The target is a DUF4259 domain-containing protein from Corynebacterium.

Target sequence: MSSWDEDIFADEANVDFLDELADLEDEEIVAAVDDACALAVSGEAQTEEEQRNALAAATIAAIWAGAPFSAGEVVEDYPFIRDLAGSGSENLNENALELIEGVEEDYDLEPFIEALS

Starting minibinder sequence: MSEEELRREAREWLFRILIREYIAARKYLRRAEREGASEEVIRFYERLIRELKREMKEVAEEIQ

The predicted pose of the binder on its target:
Amino acid sequence: MSSWDEDIFADEANVDFLDELADLEDEEIVAAVDDACALAVSGEAQTEEEQRNALAAATIAAIWAGAPFSAGEVVEDYPFIRDLAGSGSENLNENALELIEGVEEDYDLEPFIEALS
Amino acid sequence: MSEEELRREAREWLFRILIREYIAARKYLRRAEREGASEEVIRFYERLIRELKREMKEVAEEIQ
Repeated sequence: MSSWDEDIFADEANVDFLDELADLEDEEIVAAVDDACALAVSGEAQTEEEQRNALAAATIAAIWAGAPFSAGEVVEDYPFIRDLAGSGSENLNENALELIEGVEEDYDLEPFIEALS
Repeated sequence: MSEEELRREAREWLFRILIREYIAARKYLRRAEREGASEEVIRFYERLIRELKREMKEVAEEIQ
């Protein structure tokens, strides 16, 4: 089984999402990641796509908070995933943590959970 | 809450709405291209996306 970040970033809905983010400026990227997580936590992520995007956003927030990542090729293609390290917020981290703790699949999520805590 | 705090909150809310509309517009453009929509529809979404990016930048500068 691949790592969580490899699988969530490879999801077709999330490849599209990363492309959408890549065309934004840094501040806009941070806000979009924050909004995707907030939308899901509030119960307003009504489509499967929005729900998958929220999980990718939560994973990005974890990486910004210091989590290690296995998805090296994705990070090379979308440098903001690494380059905006430290750009998150306490509120983003709280929302991202809630989403990652809700993942029911059998992944080793502890590195992400630890970084968001 | 002061008038300035209310205005700042309104701008932050608008910024979030613009981001959501931008993401939606990008997804609709992708679907339109995949389904062979007319050139007029494609150009409509491309224009909408450019306008949304301009508005996002303007609002972001006002928040700063």

All structures and outcomes are computed rather than measured, with each effect inferred by comparing predicted interfaces.

Step 1 makes the mutations p.Arg26Ala and p.Lys27Arg in the binder's first helix. Arg26 lies against target Glu20 and forms a salt bridge with Asp23, while Lys27 pairs with target Glu20 and Glu49 and hydrogen-bonds to Asn53. At first pass, the prediction looks neutral for binding, so the starting design remains the current lead. Ala26 loses the Asp23 bridge and Arg27 the Glu20 bridge, suggesting that neither link is essential.

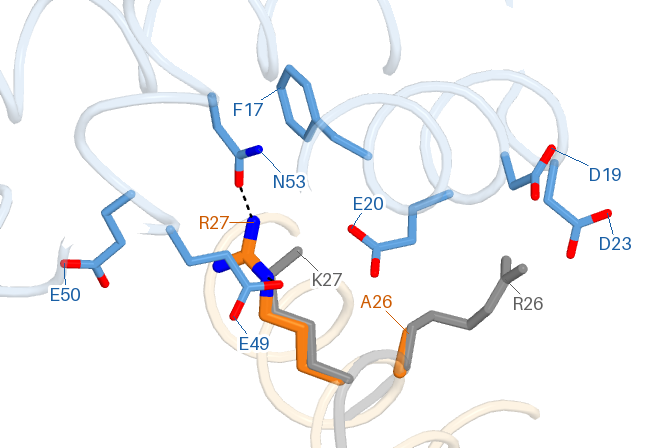
Binder mutations p.Arg26Ala and p.Lys27Arg, with old side chains gray, new ones orange, and target residues including Glu20, Asp23 and Glu49 blue. Each close-up shows one of several predicted models, with close polar atoms joined by dashes; the discussion ignores those that don't recur across predictions.

Step 2 combines p.Phe15Tyr and p.Arg20Met. Binder Phe15 rests on target Glu28 and Ala31, and Arg20 pairs with target Asp35 while touching Leu39. The predicted change in binding is a large decrease. The variant cannot be placed reliably, so a lost salt bridge and a poorly accommodated hydroxyl are only possible causes.

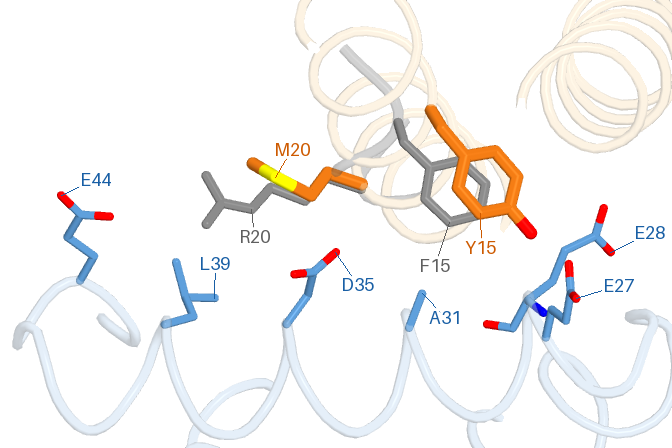
Mutations p.Phe15Tyr and p.Arg20Met with target Glu28, Ala31, Asp35 and Leu39.

Step 3 tests p.Ile23Phe, where the binder's isoleucine touches only target Glu20. If this mutation is introduced, binding is predicted to improve greatly, and the variant becomes the current lead. Phe23 keeps that contact and reaches target Phe17, Leu21 and Ala32, probably filling a hydrophobic patch that isoleucine leaves open. Nearby, binder Arg30 gains a salt bridge to target Glu49, while Lys27 releases target Glu20 and Asn53.

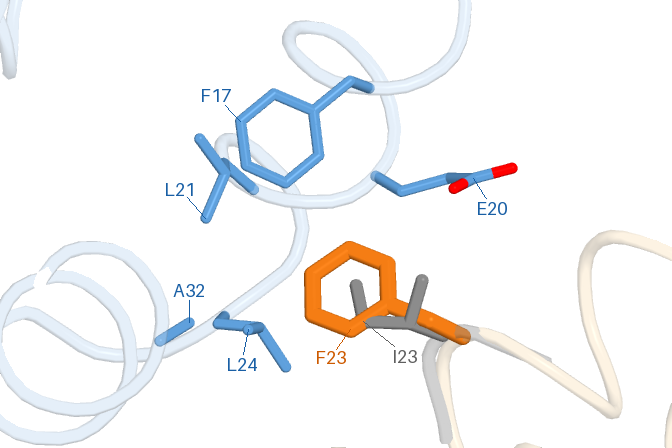
Mutation p.Ile23Phe with target Phe17, Glu20, Leu21 and Ala32.

Step 4 pairs p.Tyr22His with p.Phe23Lys, replacing that new ring and a tyrosine that lies against target Glu20 and Leu24 and hydrogen-bonds to the Glu20 backbone. On a quick reading, the pair seems to hurt predicted binding severely. His22 bonds to target Asp23, and Lys23 to target Glu20 and Asn53. These polar links probably cannot make up for uncovering the hydrophobic patch.

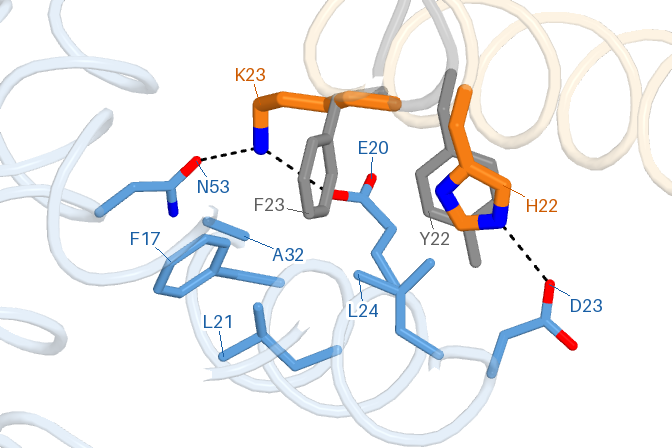
Mutations p.Tyr22His and p.Phe23Lys with target Phe17, Glu20, Asp23 and Asn53.

Step 5 makes p.Lys53Arg in the binder's second helix, where lysine engages target Asp23 through packing, a salt bridge and a hydrogen bond to its backbone. The computed effect on binding is a steep decrease. No dependable arrangement of the complex emerges. Since the charge is retained, side-chain shape or bonding geometry may matter here.

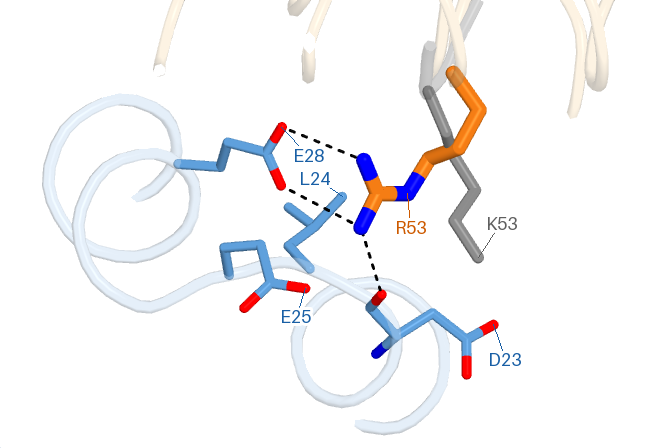
Mutation p.Lys53Arg with target Asp23, Leu24, Glu25 and Glu28.

Step 6 applies p.Arg26Leu and p.Lys53Leu to binder residues that both form salt bridges with target Asp23. If these leucines are introduced, binding is expected to weaken sharply. Their contacts are uncertain, but removing positive charge beside this acidic residue is a plausible cause.

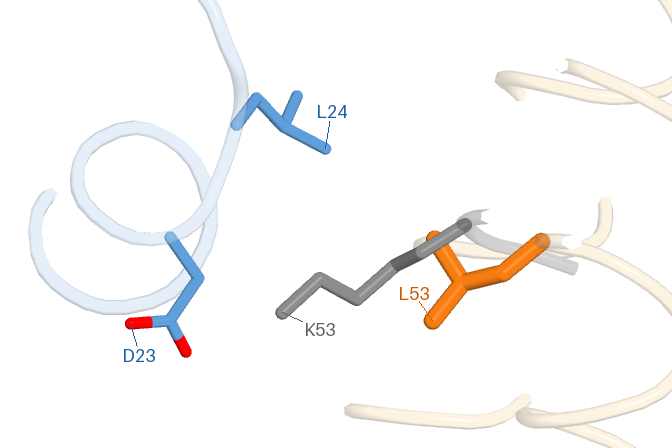
Mutation p.Lys53Leu with target Asp23 and Leu24.

Step 7 combines p.Lys27Arg and p.Ala60Tyr. Binder Lys27 pairs with target Glu49, and Ala60 only grazes target Glu27. At first pass, the pair seems to help predicted binding, and both mutations enter the current lead. Arg27 lies along target Glu49 and bridges to Glu50, while Tyr60 rests on target Glu27, which loses its hydrogen bond to binder Gln64. Greater reach at either position could account for the gain.

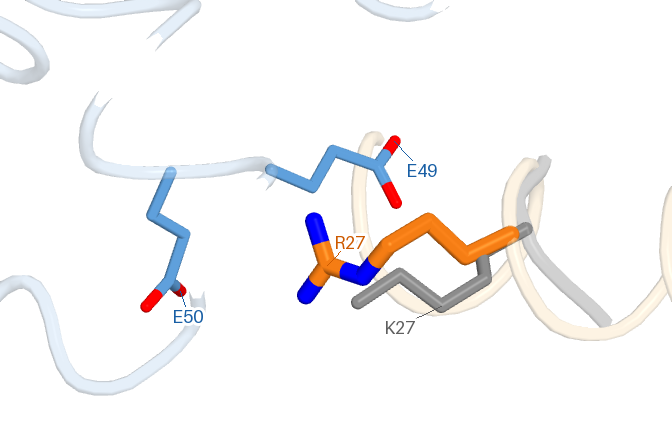
Mutation p.Lys27Arg with target Glu49 and Glu50.

Step 8 introduces p.Phe15Arg and p.Arg30Ile. Binder Phe15 covers target Glu28 and Ala31, and Arg30 forms salt bridges with target Asp16, Glu20 and Glu49. The modelled change in binding is a large decrease. Arg15 scarcely reaches target Ala31, and Ile30 retains only packing against target Asp16. Binder Arg27 shifts to target Glu20 and Glu49, apparently without offsetting the lost ring and bridges.

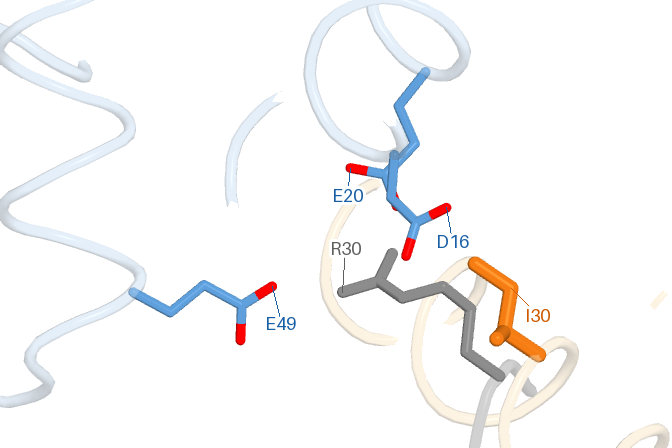
Mutation p.Arg30Ile with target Asp16, Glu20 and Glu49.

Step 9 tests p.Phe15Met with p.Lys53His, replacing the ring over target Glu28 and Ala31 and the lysine paired with target Asp23. If both are introduced, predicted binding weakens greatly. Met15 only brushes target Glu28, while His53 trades target Asp23 for Leu24 and Glu28. Binder Tyr22 also loses its hold on target Glu20, so the disturbance seems to spread beyond the mutated sites.

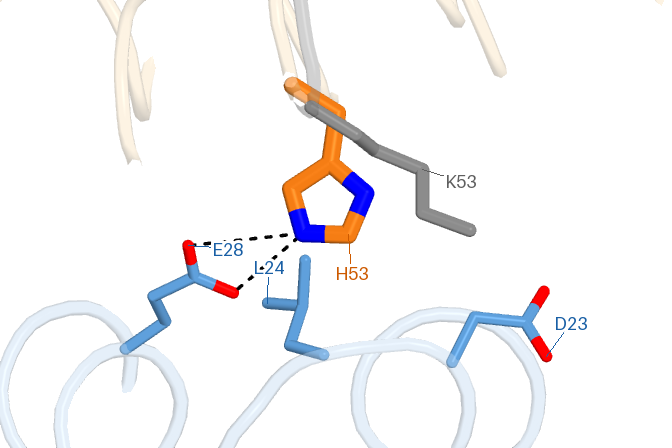
Mutation p.Lys53His with target Asp23, Leu24 and Glu28.

Step 10 combines p.Tyr22Ile and p.Lys57Leu. Binder Tyr22 contacts target Glu20 and Leu24, whereas Lys57 has only marginal contact with target Glu28. A first look at the prediction suggests severe harm to binding. The binder's placement is unresolved. Isoleucine cannot supply tyrosine's hydrogen bond to the target backbone, which may contribute.

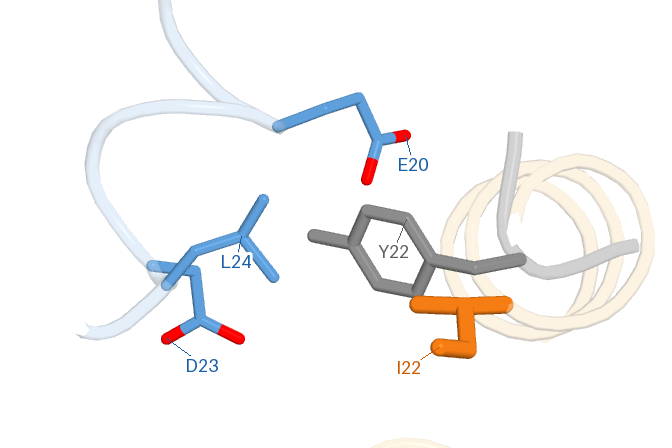
Mutation p.Tyr22Ile with target Glu20, Asp23 and Leu24.

Step 11 makes p.Arg20Trp and p.Tyr22Lys. The arginine spans target Asp35 and Leu39, and the tyrosine target Glu20 and Leu24. For this pair, the computed change in binding is a large drop. No trustworthy complex is obtained, perhaps because tryptophan cannot form the salt bridge and lysine lacks a flat packing surface.

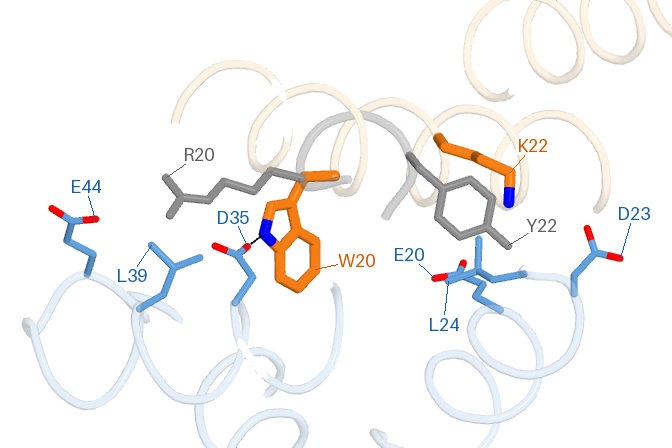
Mutations p.Arg20Trp and p.Tyr22Lys with target Glu20, Leu24, Asp35 and Leu39.

Step 12 introduces p.Arg26Tyr and p.Arg30Asn. Binder Arg26 pairs with target Asp23, and Arg30 with target Asp16, Glu20 and Glu49. If the binder takes both mutations, binding is expected to weaken. Tyr26 hydrogen-bonds to target Asp23 and Asn30 to target Glu20, while binder Arg27 loses its bridge to target Glu50. Neutral hydrogen bonds probably serve this acidic surface less well than the charged network does.

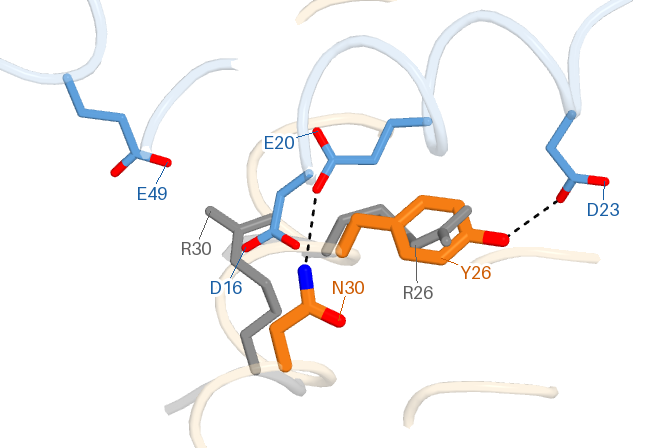
Mutations p.Arg26Tyr and p.Arg30Asn with target Asp16, Glu20, Asp23 and Glu49.

Step 13 pairs p.Arg16Tyr with p.Arg26Gly. In the current lead, Arg16 hardly reaches target Asp35, while Arg26 rests on target Glu20 and bridges to Asp23. On a quick reading, the pair seems to help modelled binding, and both mutations are carried forward. Tyr16 settles against target Ala31 and Asp35, and Gly26 makes almost no contact. The added packing may outweigh a dispensable salt bridge, although neither mutation is tested alone.

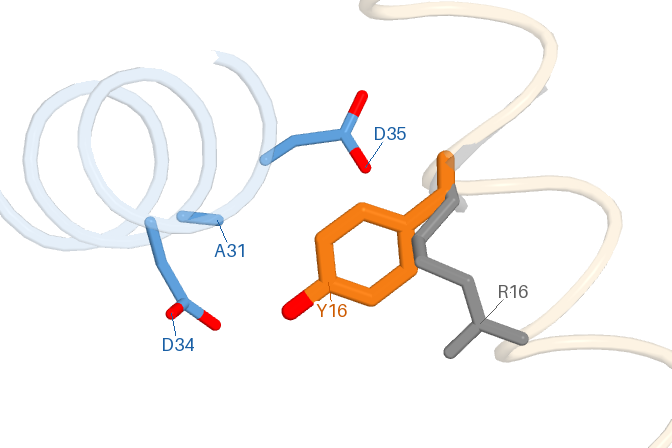
Mutation p.Arg16Tyr with target Ala31, Asp34 and Asp35.

Step 14 makes only p.Phe15Leu, replacing the ring that sits on target Glu28 and Ala31. The predicted change in binding is a decrease. Leu15 finds no lasting contact, and binder Met56 also leaves target Glu28. Hydrophobic character alone appears insufficient without phenylalanine's size and shape.

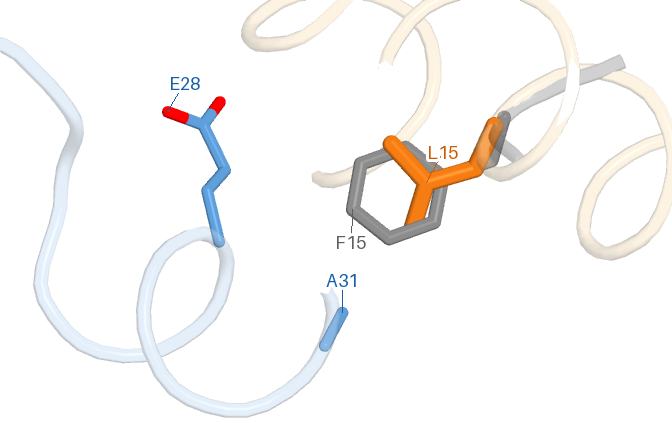
Mutation p.Phe15Leu with target Glu28 and Ala31.

Step 15 combines p.Arg30Tyr and p.Lys53Glu. Binder Arg30 bridges target Asp16, Glu20 and Glu49, and Lys53 pairs with target Asp23 while touching Leu24. If both mutations are made, binding is predicted to weaken drastically. The geometry is too uncertain to assign contacts, but both remove positive charge, and Glu53 may repel target Asp23.

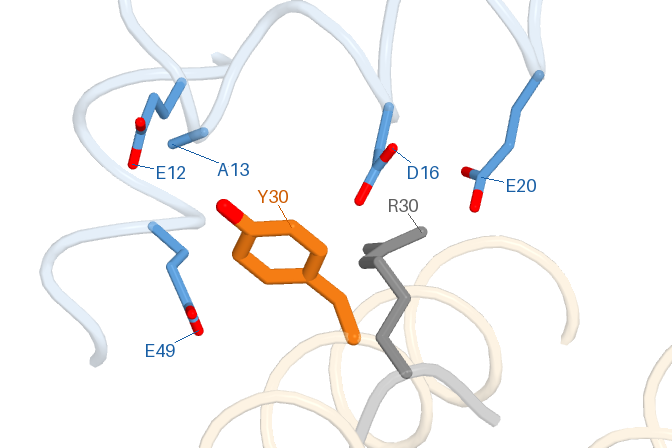
Mutation p.Arg30Tyr with target Asp16, Glu20 and Glu49.

Step 16 moves a hydroxyl between neighboring rings through p.Tyr22Phe and p.Phe23Tyr. Binder Tyr22 bonds to the backbone of target Glu20, and Phe23 sits among target Phe17, Leu21 and Ala32. At first pass, the exchange seems to hurt predicted binding greatly. No reliable placement results. The cost could come from losing the backbone bond, burying a hydroxyl in nonpolar surroundings, or both.

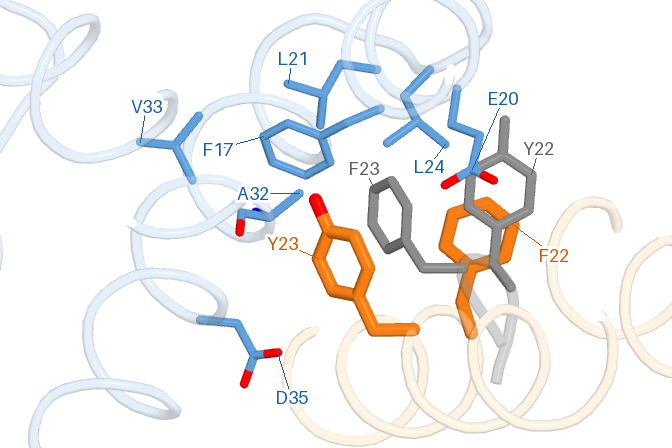
Mutations p.Tyr22Phe and p.Phe23Tyr with target Phe17, Glu20, Leu21 and Ala32.

Step 17 tests p.Arg20Lys and p.Arg30His. Binder Arg20 contacts target Asp35 and Leu39, and Arg30 pairs with target Asp16, Glu20 and Glu49. The computed effect on binding is a large decrease. Lys20 retains its predecessor's partners, whereas His30 touches target Asp16 and hydrogen-bonds to Glu20 without forming salt bridges. This points toward position 30, though a cost at position 20 cannot be excluded.

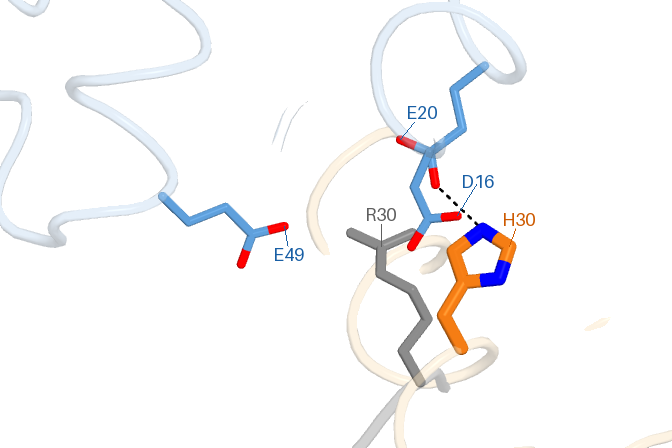
Mutation p.Arg30His with target Asp16, Glu20 and Glu49.

Step 18 introduces p.Met56Glu where the binder's methionine lies against target Leu24 and Glu28. If glutamate is placed here, binding is expected to weaken. Its negative charge sits close to target Glu28, and binder Ile19 loses contact with target Ala31 and Ala32. Repulsion probably compounds the loss of nonpolar packing.

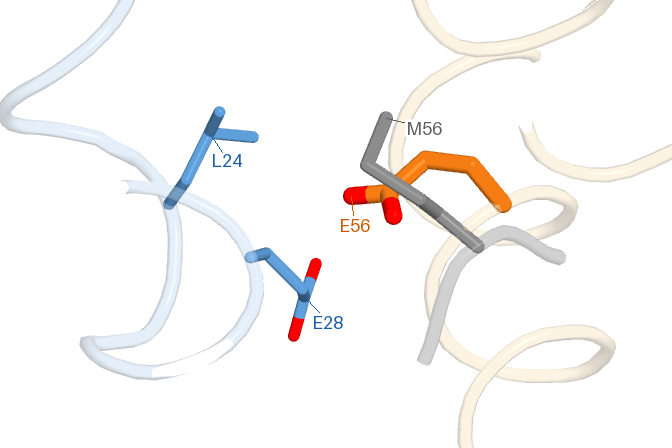
Mutation p.Met56Glu with target Leu24 and Glu28.

Step 19 combines p.Tyr16Arg and p.Arg30Lys. Binder Tyr16 covers target Ala31 and Asp35, and Arg30 bridges target Asp16, Glu20 and Glu49. A quick reading of the prediction suggests that the pair hurts binding. Arg16 only skims target Asp35, and Lys30 touches target Asp16 without any salt bridge. Lysine may lack the reach and branched head needed here, and the lost tyrosine packing may also count.

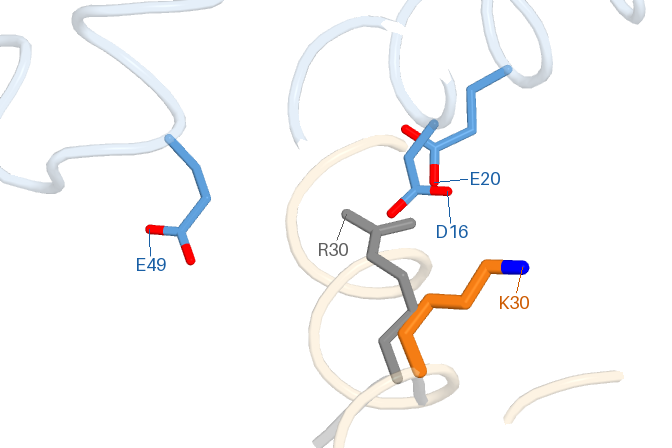
Mutation p.Arg30Lys with target Asp16, Glu20 and Glu49.

The best design overall is the lead from step 13, carrying p.Arg16Tyr, p.Ile23Phe, p.Arg26Gly, p.Lys27Arg and p.Ala60Tyr. Its interface is modelled with confidence, and its predicted binding is far better than that of the starting design.

Final sequence: MSEEELRREAREWLFYILIREYFAAGRYLRRAEREGASEEVIRFYERLIRELKREMKEVYEEIQ

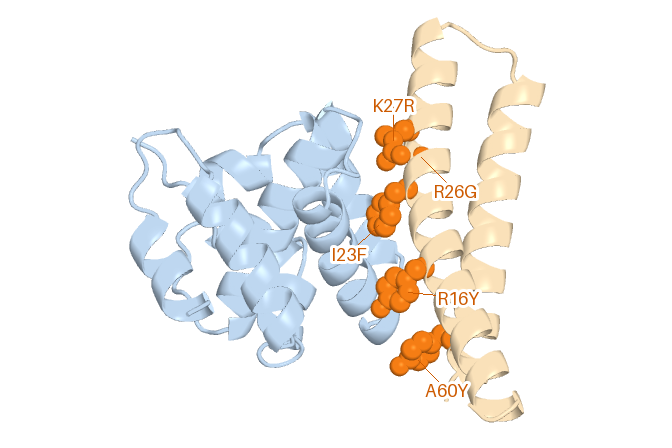
The whole final complex, with the target pale blue, the binder pale orange and side chains that differ from the start as orange spheres.

The predictions favor a binder with an aromatic center and positive side chains facing the target's surrounding acids. The clearest support is for binder Phe23 against target Phe17, Leu21 and Ala32, Phe15 over target Glu28 and Ala31, Lys53 beside target Asp23, and an uncharged Met56 on target Leu24 and Glu28. Paired mutations also suggest keeping Tyr22 for its bond to the target Glu20 backbone, Arg20 for target Asp35, and Arg30 for target Asp16, Glu20 and Glu49. Binder Tyr16, Arg27 and Tyr60 extend the contact surface, although their individual contributions are unresolved, and position 26 appears able to do without its salt bridge.

The predictions disfavor negative charge facing this acidic surface, polar groups in the hydrophobic patch, and variants that strip the salt bridges from binder positions 20, 30 or 53. They also argue for caution with seemingly conservative replacements, since p.Phe15Leu alone weakens modelled binding and p.Lys53Arg alone weakens it greatly.